Mutating a nanobody against 1,4-dihydroxy-2-naphthoyl-CoA hydrolase

The target, a bacterial 1,4-dihydroxy-2-naphthoyl-CoA hydrolase: MTTDDVGRGREQNDRMDDDTTTVPGLDELVAYMAEHTGALNEKMGIELVEVSPERIVATMPVEGNTQPYGLLHGGASVVLAETLGSVGSALHAHPDRAAVGVDINATHHRSATSGVVTGVATPVHLGRSSTSFEVVITDEAGKRVCTARITCSLIPVDRVPSAG

The starting nanobody, numbered sequentially along its chain: QVQLQESGGGLVQAGGSLRLSCAASGTPSRVIGNGWYRQAPGKQREWVAGISADGSISYADFVKGRFTISRDNAKNTVFLQMNSLKPEDTAVYYCNRIYLDRGTFRLPWGKGTQVTVSS

Predicted structure:
């Protein structure tokens, strides 16, 4: 029967009931996030490219993420920004805290019609209880499509509901 | 700056086999893992299989038992042996790698190789 060999966070496998329980290392966290980005990110085609405490980069296709006139939906840019800030916050919070989103704002400067947009998150604040990231999203020509700021709260990992 | 090149795709009849290769080039670095993904027309890219640096292997439910991931560290190459192929396996197959470069995790992707399985 399946167990935690599918790359679930702090679990592989099943060495869970013992005071020697191992919290996943940073390498394992990054691999897990790359392999299991969640249903929304999978639907939107969001892909991690670069991950570090100072810089997180991901891409998202325009195709499949358009508004009724065929331009990249502004809300899709917000999802990309949320993902980037959440990844960066998770790295900062590891191993004893988890990040939950608190707020996000975004300004949409330019439309994107095709190809792939690239989001880059850089930290504004990396605290014990909160993080903030600025996110810039650009088109393939490097032109700014969206500027966002996301704030996350950091909570103890034992307060995060288990999803399974 | 690792670059990945997939090869081994092609046209095969249902029930057939193909072996995909993913050759990596670039500077040596600490490899965290390698993965295979696929994207069928009109669908989003989905994870197929992964192999971590310590040799731990995992597969998506839809391909378990038919596909085998492996690697040759000397050649810096990762493989996907695909047996008992079905028409629904038709997709562009991509490999990626996760490696650590001076504090930054990098996740390059290959350009993909087409696999077409005819009925």
């Amino acid at each position: 029967m399946t167990t935690d060999d599918v790359g679930r966070g702090r679990e592989q496998n099943d060495r869970m009931d013992d005071d020697t329980t191992t919290v996943p290392g940073l390498d394992e966290l990054v691999a897990y996030m790359a392999e299991h980005t969640g249903a929304l990110n999978e639907k939107m085609g969001i892909e991690l490219v670069e991950v570090s405490p100072e810089r997180i980069v991901a891409t998202m296709p325009v195709e499949g993420n358009t508004q009724p006139y065929g331009l990249l939906h502004g809300g899709a840019s917000v999802v990309l920004a949320e993902t980037l800030g959440s990844v960066g916050s998770a790295l900062h919070a590891h191993p004893d805290r988890a990040a939950v989103g608190v707020d996000i704002n975004a300004t949409h400067h330019r439309s994107a019609t095709s190809g792939v947009v690239t989001g880059v998150a850089t930290p504004v604040h990396l605290g014990r209880s909160s993080t903030s990231f600025e996110v810039v999203i650009t088109d393939e020509a490097g032109k700014r499509v969206c500027t966002a700021r996301i704030t996350c709260s950091l909570i103890p990992v034992d307060r995060v509901p288990s999803a399974g | 700056q690792v670059q990945l090149q997939e090869s081994g795709g092609g046209l095969v009849q249902a029930g057939g086999s193909l072996r995909l290769s993913c050759a990596a080039s670039g500077t040596p670095s600490r490899v965290i893992g390698n993965g295979w993904y696929r994207q069928a027309p009109g669908k989003q890219r989905e994870w197929v299989a992964g192999i971590s640096a310590d040799g731990s292997i995992s597969y998506a439910d839809f391909v378990k038992g038919r596909f085998t991931i492996s690697r040759d560290n000397a050649k810096n190459t990762v493989f996907l042996q695909m047996n008992s192929l079905k028409p629904e396996d038709t997709a562009v197959y991509y490999c990626n790698r996760i490696y650590l470069d001076r504090g930054t995790f990098r996740l390059p992707w290959g350009k993909g190789t087409q696999v077409t399985v005819s009925s």

All structures and effects here come from computation, not from experiment.

The first trial makes two mutations in the nanobody's CDR3 loop, I98W and L107D. I98 rests on the target's A31, while L107 lies against its L48 and V49 and forms a backbone hydrogen bond with V49. With this pair, predicted binding weakens sharply, and no reliable pose emerges. A charge on a hydrophobic patch could be responsible, as could the bulky tryptophan. The starting design remains the template.

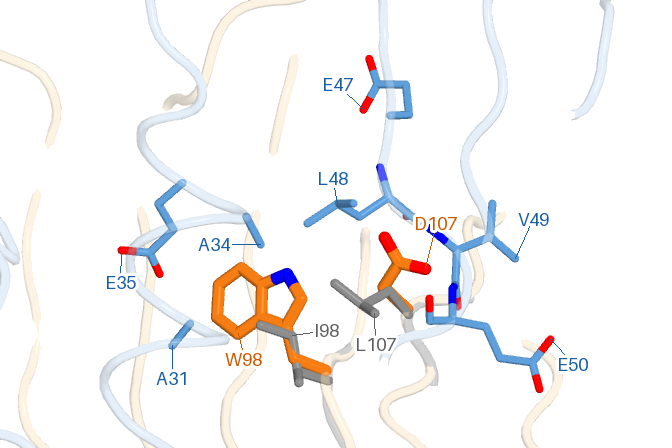
L107D and I98W on the template's pose near target A31, L48 and V49, with old side chains gray, new ones orange and target residues blue. Each close-up shows one of several predicted models, with close polar atoms joined by dashes; only those that persist from model to model count as bonds in the text.

Trial 2 combines I32L, I98H, R106K and L107Q. Binder I32, in CDR1, touches the target's D27, and R106 makes a salt bridge with its E50. Computed for this set: much weaker binding, with no dependable pose. Putting polar groups at 98 and 107, where hydrocarbon meets hydrocarbon, may be costly.

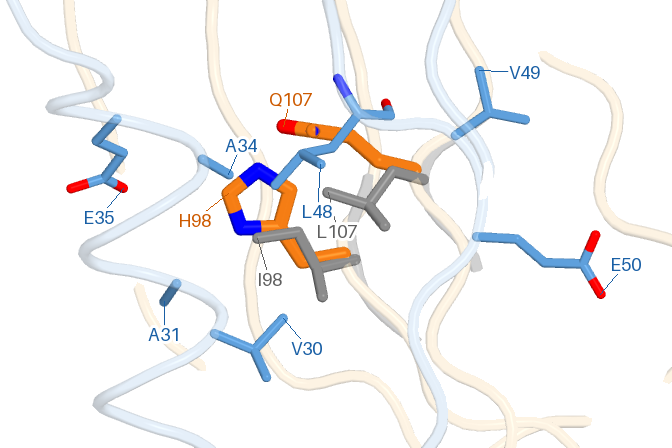
L107Q and I98H on the template's pose, near target A31, L48 and V49.

Next come S58G, G103F, T104R and R106E. S58 has no lasting contact, G103 grazes target residues V51 to P53, and T104 sits against target E50 and S52. These mutations severely compromise predicted affinity and leave the pose uncertain. R106E is one suspect, since it would turn attraction to E50 into repulsion.

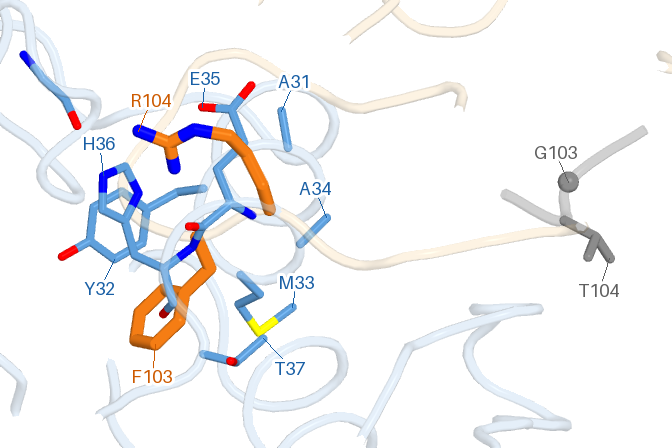
G103F and T104R on the template's pose, with target A31 through T37 drawn.

Trial 4 tries I32W, G103V, R106K and L107V, at positions facing the target's D27 and its strand from L48 to S52. With these, modelled binding drops steeply, and no trustworthy pose is found. Lysine keeps the charge and valine stays hydrophobic, but both are shorter than what they replace and may not reach their partners.

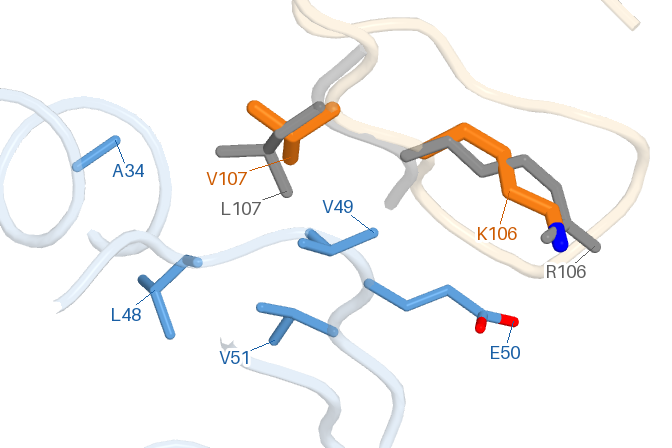
L107V and R106K on the template's pose, beside target L48 through V51.

Trial 5 brings R30Y, I32V, F105Y and R106E. Binder R30 forms a salt bridge with target D27. F105 nestles among the target's L26, D27, V30 and V51, and bonds to V51 backbone to backbone. Computed for the four: far weaker binding and no settled pose. Removing two arginines that pair with an acidic surface could mask whatever the other mutations do.

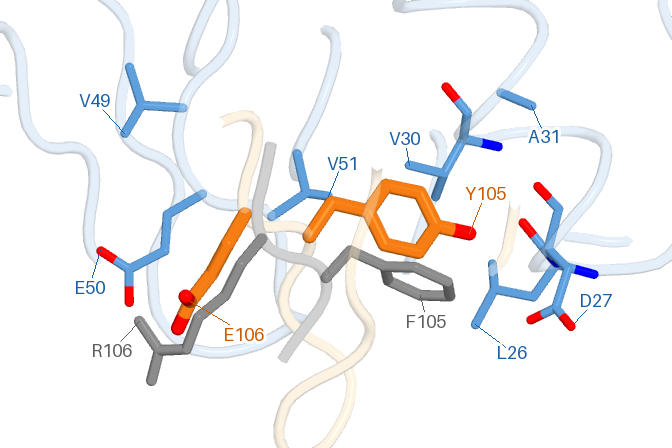
F105Y and R106E on the template's pose, near target D27, V30, E50 and V51.

Trial 6 swaps two binder side chains with F105L and L107F, at the positions covering the target's L26 to V30 and its L48 and V49. The swap greatly compromises predicted affinity, and the pose is unresolved. Both sites stay hydrophobic, so shape may matter too.

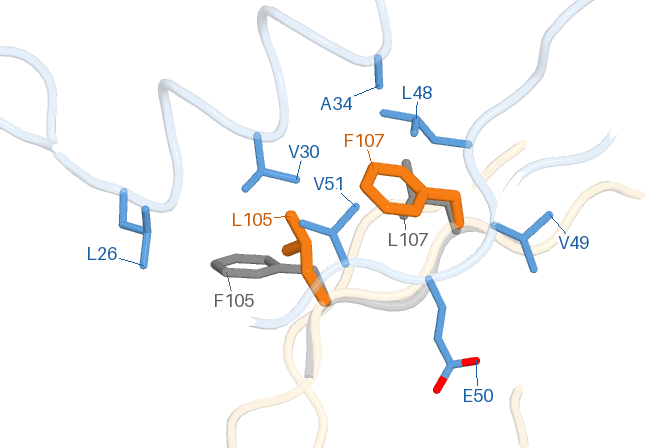
F105L and L107F on the template's pose, near target L26, V30, L48 and V51.

Trial 7 pairs I32V, beside target D27, with L107F, over target L48 and V49. With this pair, predicted binding improves, and the variant becomes the template. V32 still touches D27, while F107 spreads across target V30, A34 and L48 through V51. The pose shifts, and binder T104 leaves target S52. The ring probably fills the space between helix and strand better than leucine. Evidently L107F alone does not account for trial 6.

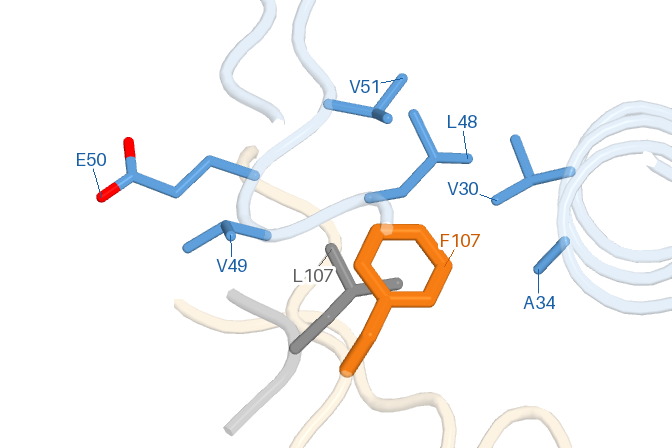
L107F among target V30, A34 and L48 through V51.

Trial 8 makes T104P and F107S, changing a neighbor of target E50 and the ring just added. Computed for these two: much weaker binding, without a credible pose. Serine would leave the hydrophobic patch bare, and proline may distort the loop.

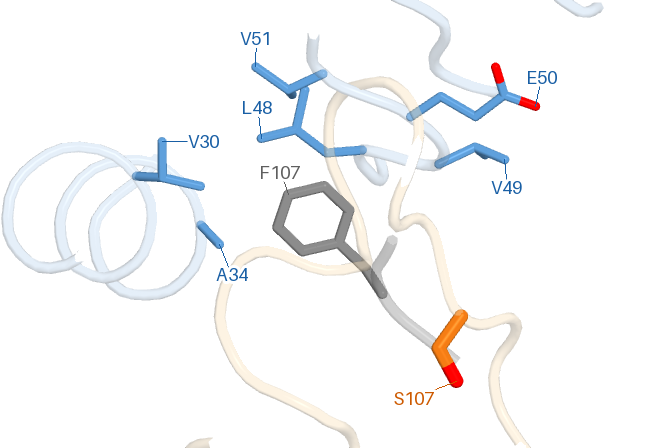
F107S on the template's pose, facing target V30, A34, L48 and V49.

Trial 9 combines G33Y, S52K, I98V and T104I. Binder G33 and S52 have no stable contacts, I98 touches target A31, and T104 touches target E50. The mutations boost predicted affinity, and all four enter the template. Y33 lies on the target's A31, A34 and E35 and hydrogen-bonds to E35. K52 reaches A31, V98 only brushes V30 and A34, and I104 stays on E50. Binder Y37 gains a hydrogen bond to the backbone of A34, though F107 slips off A34 and E50. Wider coverage of the target's helix is a plausible reason, but no single mutation can claim it.

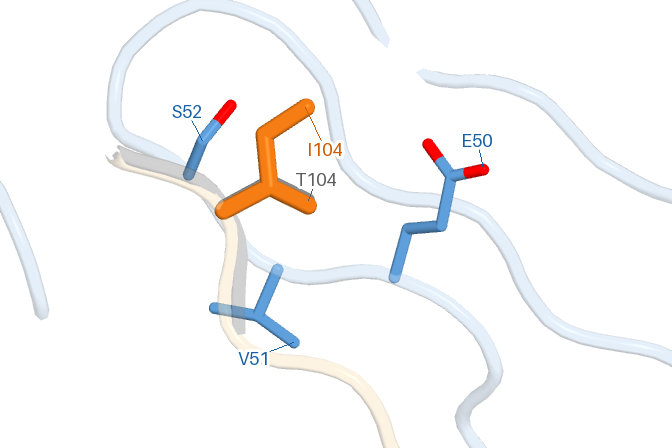
T104I beside target E50, V51 and S52.

Trial 10 restores three starting residues with V32I, V98I and I104T, and adds F105L. These positions face the target's D27, V30 and E50. With all four, predicted binding holds about steady, so the template stays. L105 keeps target L26, V30 and V51 but loses D27, and F107 comes off V30, while I32 and I98 both move onto V30. Gains and losses may cancel, making leucine tolerable at 105 in this setting.

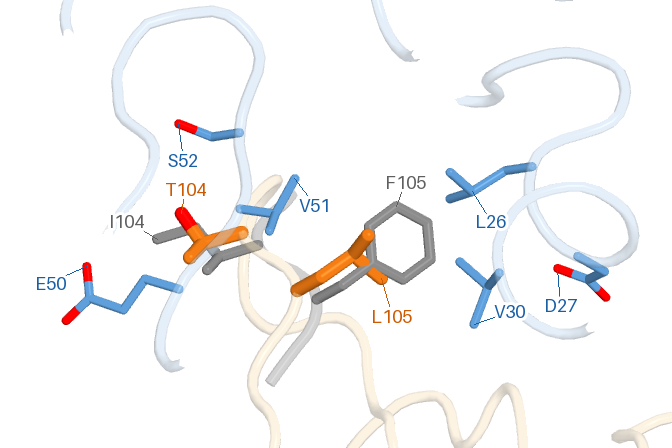
F105L and I104T near target L26, D27, V30, E50 and V51.

Trial 11 introduces R30L, V32D, G50K and G103Y. Binder R30 and V32 both meet target D27, while G50 skims target E35 and G103 skims V51 and S52. Computed for this group: far weaker binding and no reliable pose. D27 would lose its positive partner and gain a negative neighbor, a likely penalty.

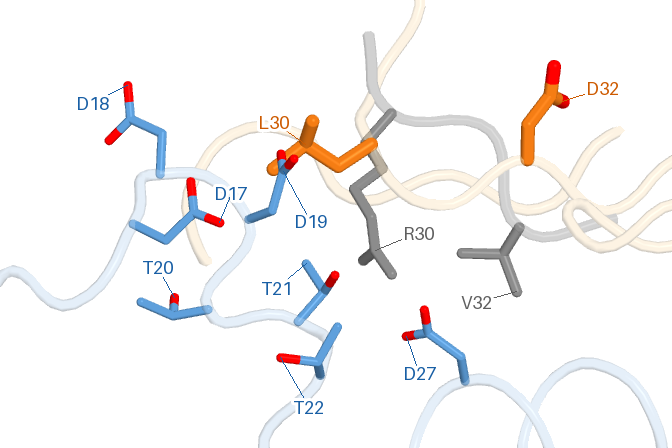
R30L and V32D on the template's pose, near target D17 through T22 and D27.

Trial 12 tests R30W, K52R, I104A and F105M, whose old side chains contact target D27, A31, E50 and the pocket by V30, respectively. The mutations badly compromise predicted affinity. W30 finds no steady partner, and M105 holds only target L26 and V51. The pose shifts, binder D54 comes close to the like-charged D27, and F107 loses its backbone bond to V49. R52 and A104 keep their partners, so the lost salt bridge and ring look like the larger costs.

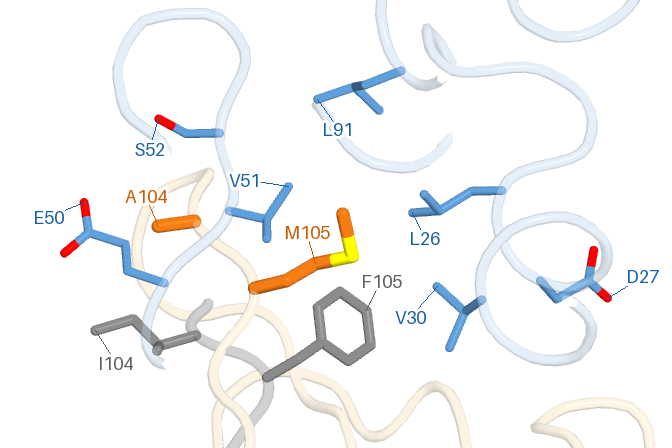
F105M and I104A near target L26, V30, E50 and V51.

Trial 13 makes N34D, A53G, L100Y and F105Y. Binder N34 and A53 have no regular contacts, L100 grazes target T21, and F105 occupies the pocket lined by L26, D27, V30 and V51. With these, predicted binding improves, and the template takes all four. Y105 keeps the ring's contacts and adds hydrogen bonds to both the side chain and backbone of D27. Binder R106 and W109 also settle against target E50 and E47. The new hydroxyl is the likeliest contributor, since the other three mutated residues make no steady contact, although they could act indirectly.

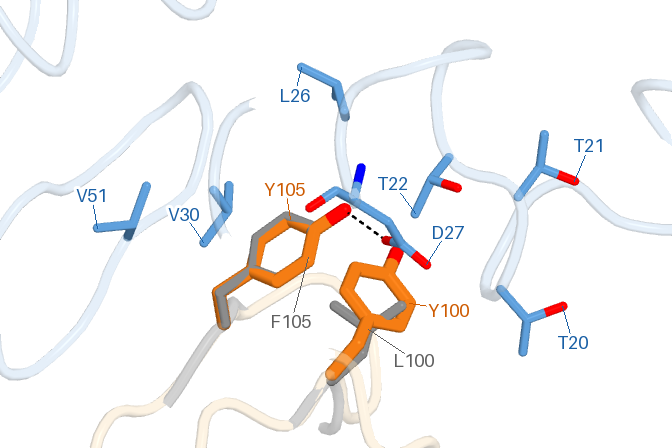
F105Y and L100Y with target T21, L26, D27, V30 and V51.

Trial 14 tries Y99T, at a position with no lasting contact, and I104V, next to target E50. Computed for the pair: essentially unaltered binding, and the template is retained. V104 still meets E50, while binder K52 and W109 lose target A31 and E47. Those two contacts appear dispensable here.

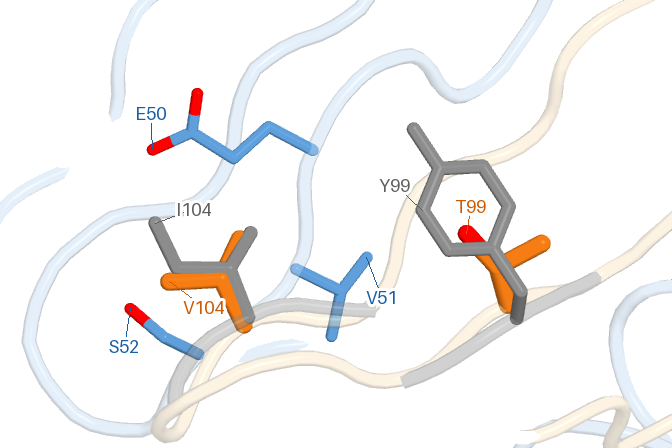
I104V and Y99T with target E50, V51 and S52, the old binder laid onto the new pose.

Trial 15 pairs K52V with Y105V, replacing the lysine on target A31 and the tyrosine bonded to target D27. The mutations heavily compromise predicted affinity. V52 has no steady contact, and V105 keeps only V30 and V51, including the backbone bond. Binder Y100 picks up target L26 and D27, but that does not make up the difference. Valine is probably too small for the pocket.

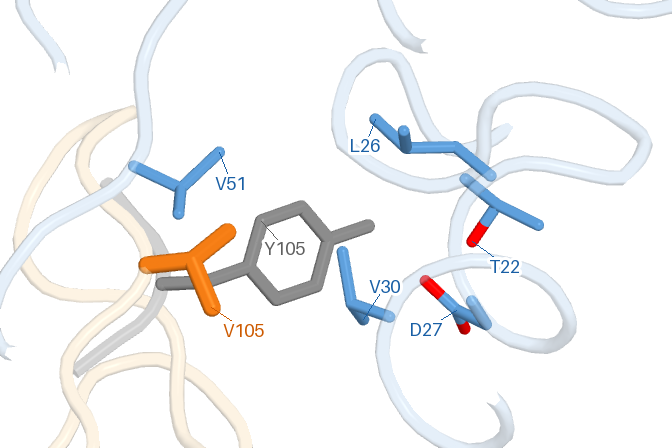
Y105V facing target L26, D27, V30 and V51.

Trial 16 makes I104P and Y105R, where the binder meets target E50 and the pocket beside D27. With these, modelled binding weakens drastically. Neither new residue holds a contact, the pose moves, and the salt bridge from binder R30 to D27 breaks. Arginine may suit the mostly hydrophobic pocket poorly despite the nearby acid, and proline may bend the backbone away from V51.

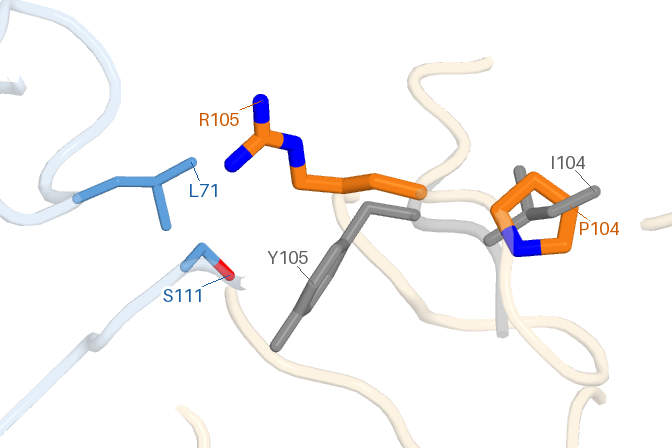
Y105R and I104P with target L71 and S111, the old binder laid onto the new pose.

Trial 17 combines D34S, K52S, I104V and Y105L. Binder D34 has no steady partner, and the others touch target A31, E50 and the D27 pocket. Computed for this set: weaker binding. L105 keeps V30 and V51 but loses L26 and both hydrogen bonds to D27, and binder Y33 loses its bond to E35. New contacts with target D19 do not compensate. Leucine may cost more than in trial 10 because it now displaces a hydrogen-bonding tyrosine.

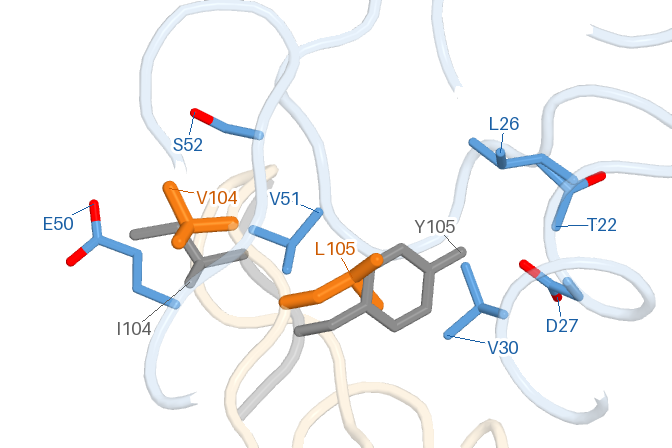
Y105L and I104V near target D27, V30, E50 and V51.

Trial 18 brings V98I, Y100T, G103D and Y105F. Binder V98 and G103 only brush the target, Y100 has no stable contact, and Y105 bonds to target D27. The mutations compromise predicted affinity, and the pose shifts. I98 reaches target V30, and F105 fills the same pocket but without the hydrogen bonds to D27. That supports a role for the hydroxyl, though an aspartate at 103 near an acidic surface may also hurt.

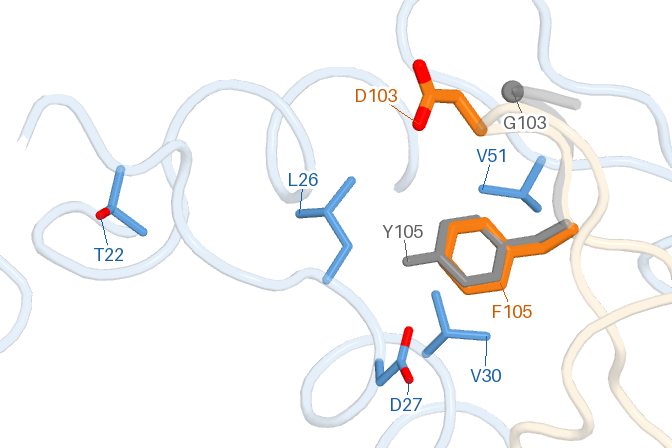
Y105F and G103D with target L26, D27, V30 and V51.

The best design is the one from trial 13, predicted to bind far better than the start and with a confidently modelled interface. It carries I32V, G33Y, N34D, S52K, A53G, I98V, L100Y, T104I, F105Y and L107F.

Its sequence: QVQLQESGGGLVQAGGSLRLSCAASGTPSRVVYDGWYRQAPGKQREWVAGIKGDGSISYADFVKGRFTISRDNAKNTVFLQMNSLKPEDTAVYYCNRVYYDRGIYRFPWGKGTQVTVSS

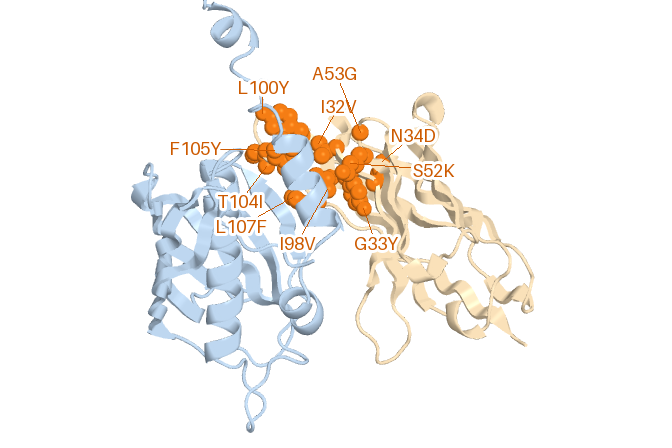
The final complex, with the target pale blue, the binder pale orange and side chains that differ from the start as orange spheres.

The predictions favor two aromatic rings in CDR3, set between the target's helix and strand. Binder position 105 does best as tyrosine, covering target L26, V30 and V51 while hydrogen-bonding to D27. Position 107 does best as phenylalanine, over V30, L48, V49 and V51. Both also bond to the strand through their backbones.

Around that core, the favored designs keep arginines at binder positions 30, 45 and 106, paired with target D27, E47 and E50. They also have tyrosine at 33 against target A31, A34 and E35, with Y37, W47 and S58 helping to hold that helix. Modest branched side chains serve at 32, 98 and 104.

The predictions argue against replacing R30 or R106, putting a small or polar residue at 107, putting a small or charged one at 105, or placing proline at 104. Every trial changes several residues at once, so these preferences are inferred from combinations.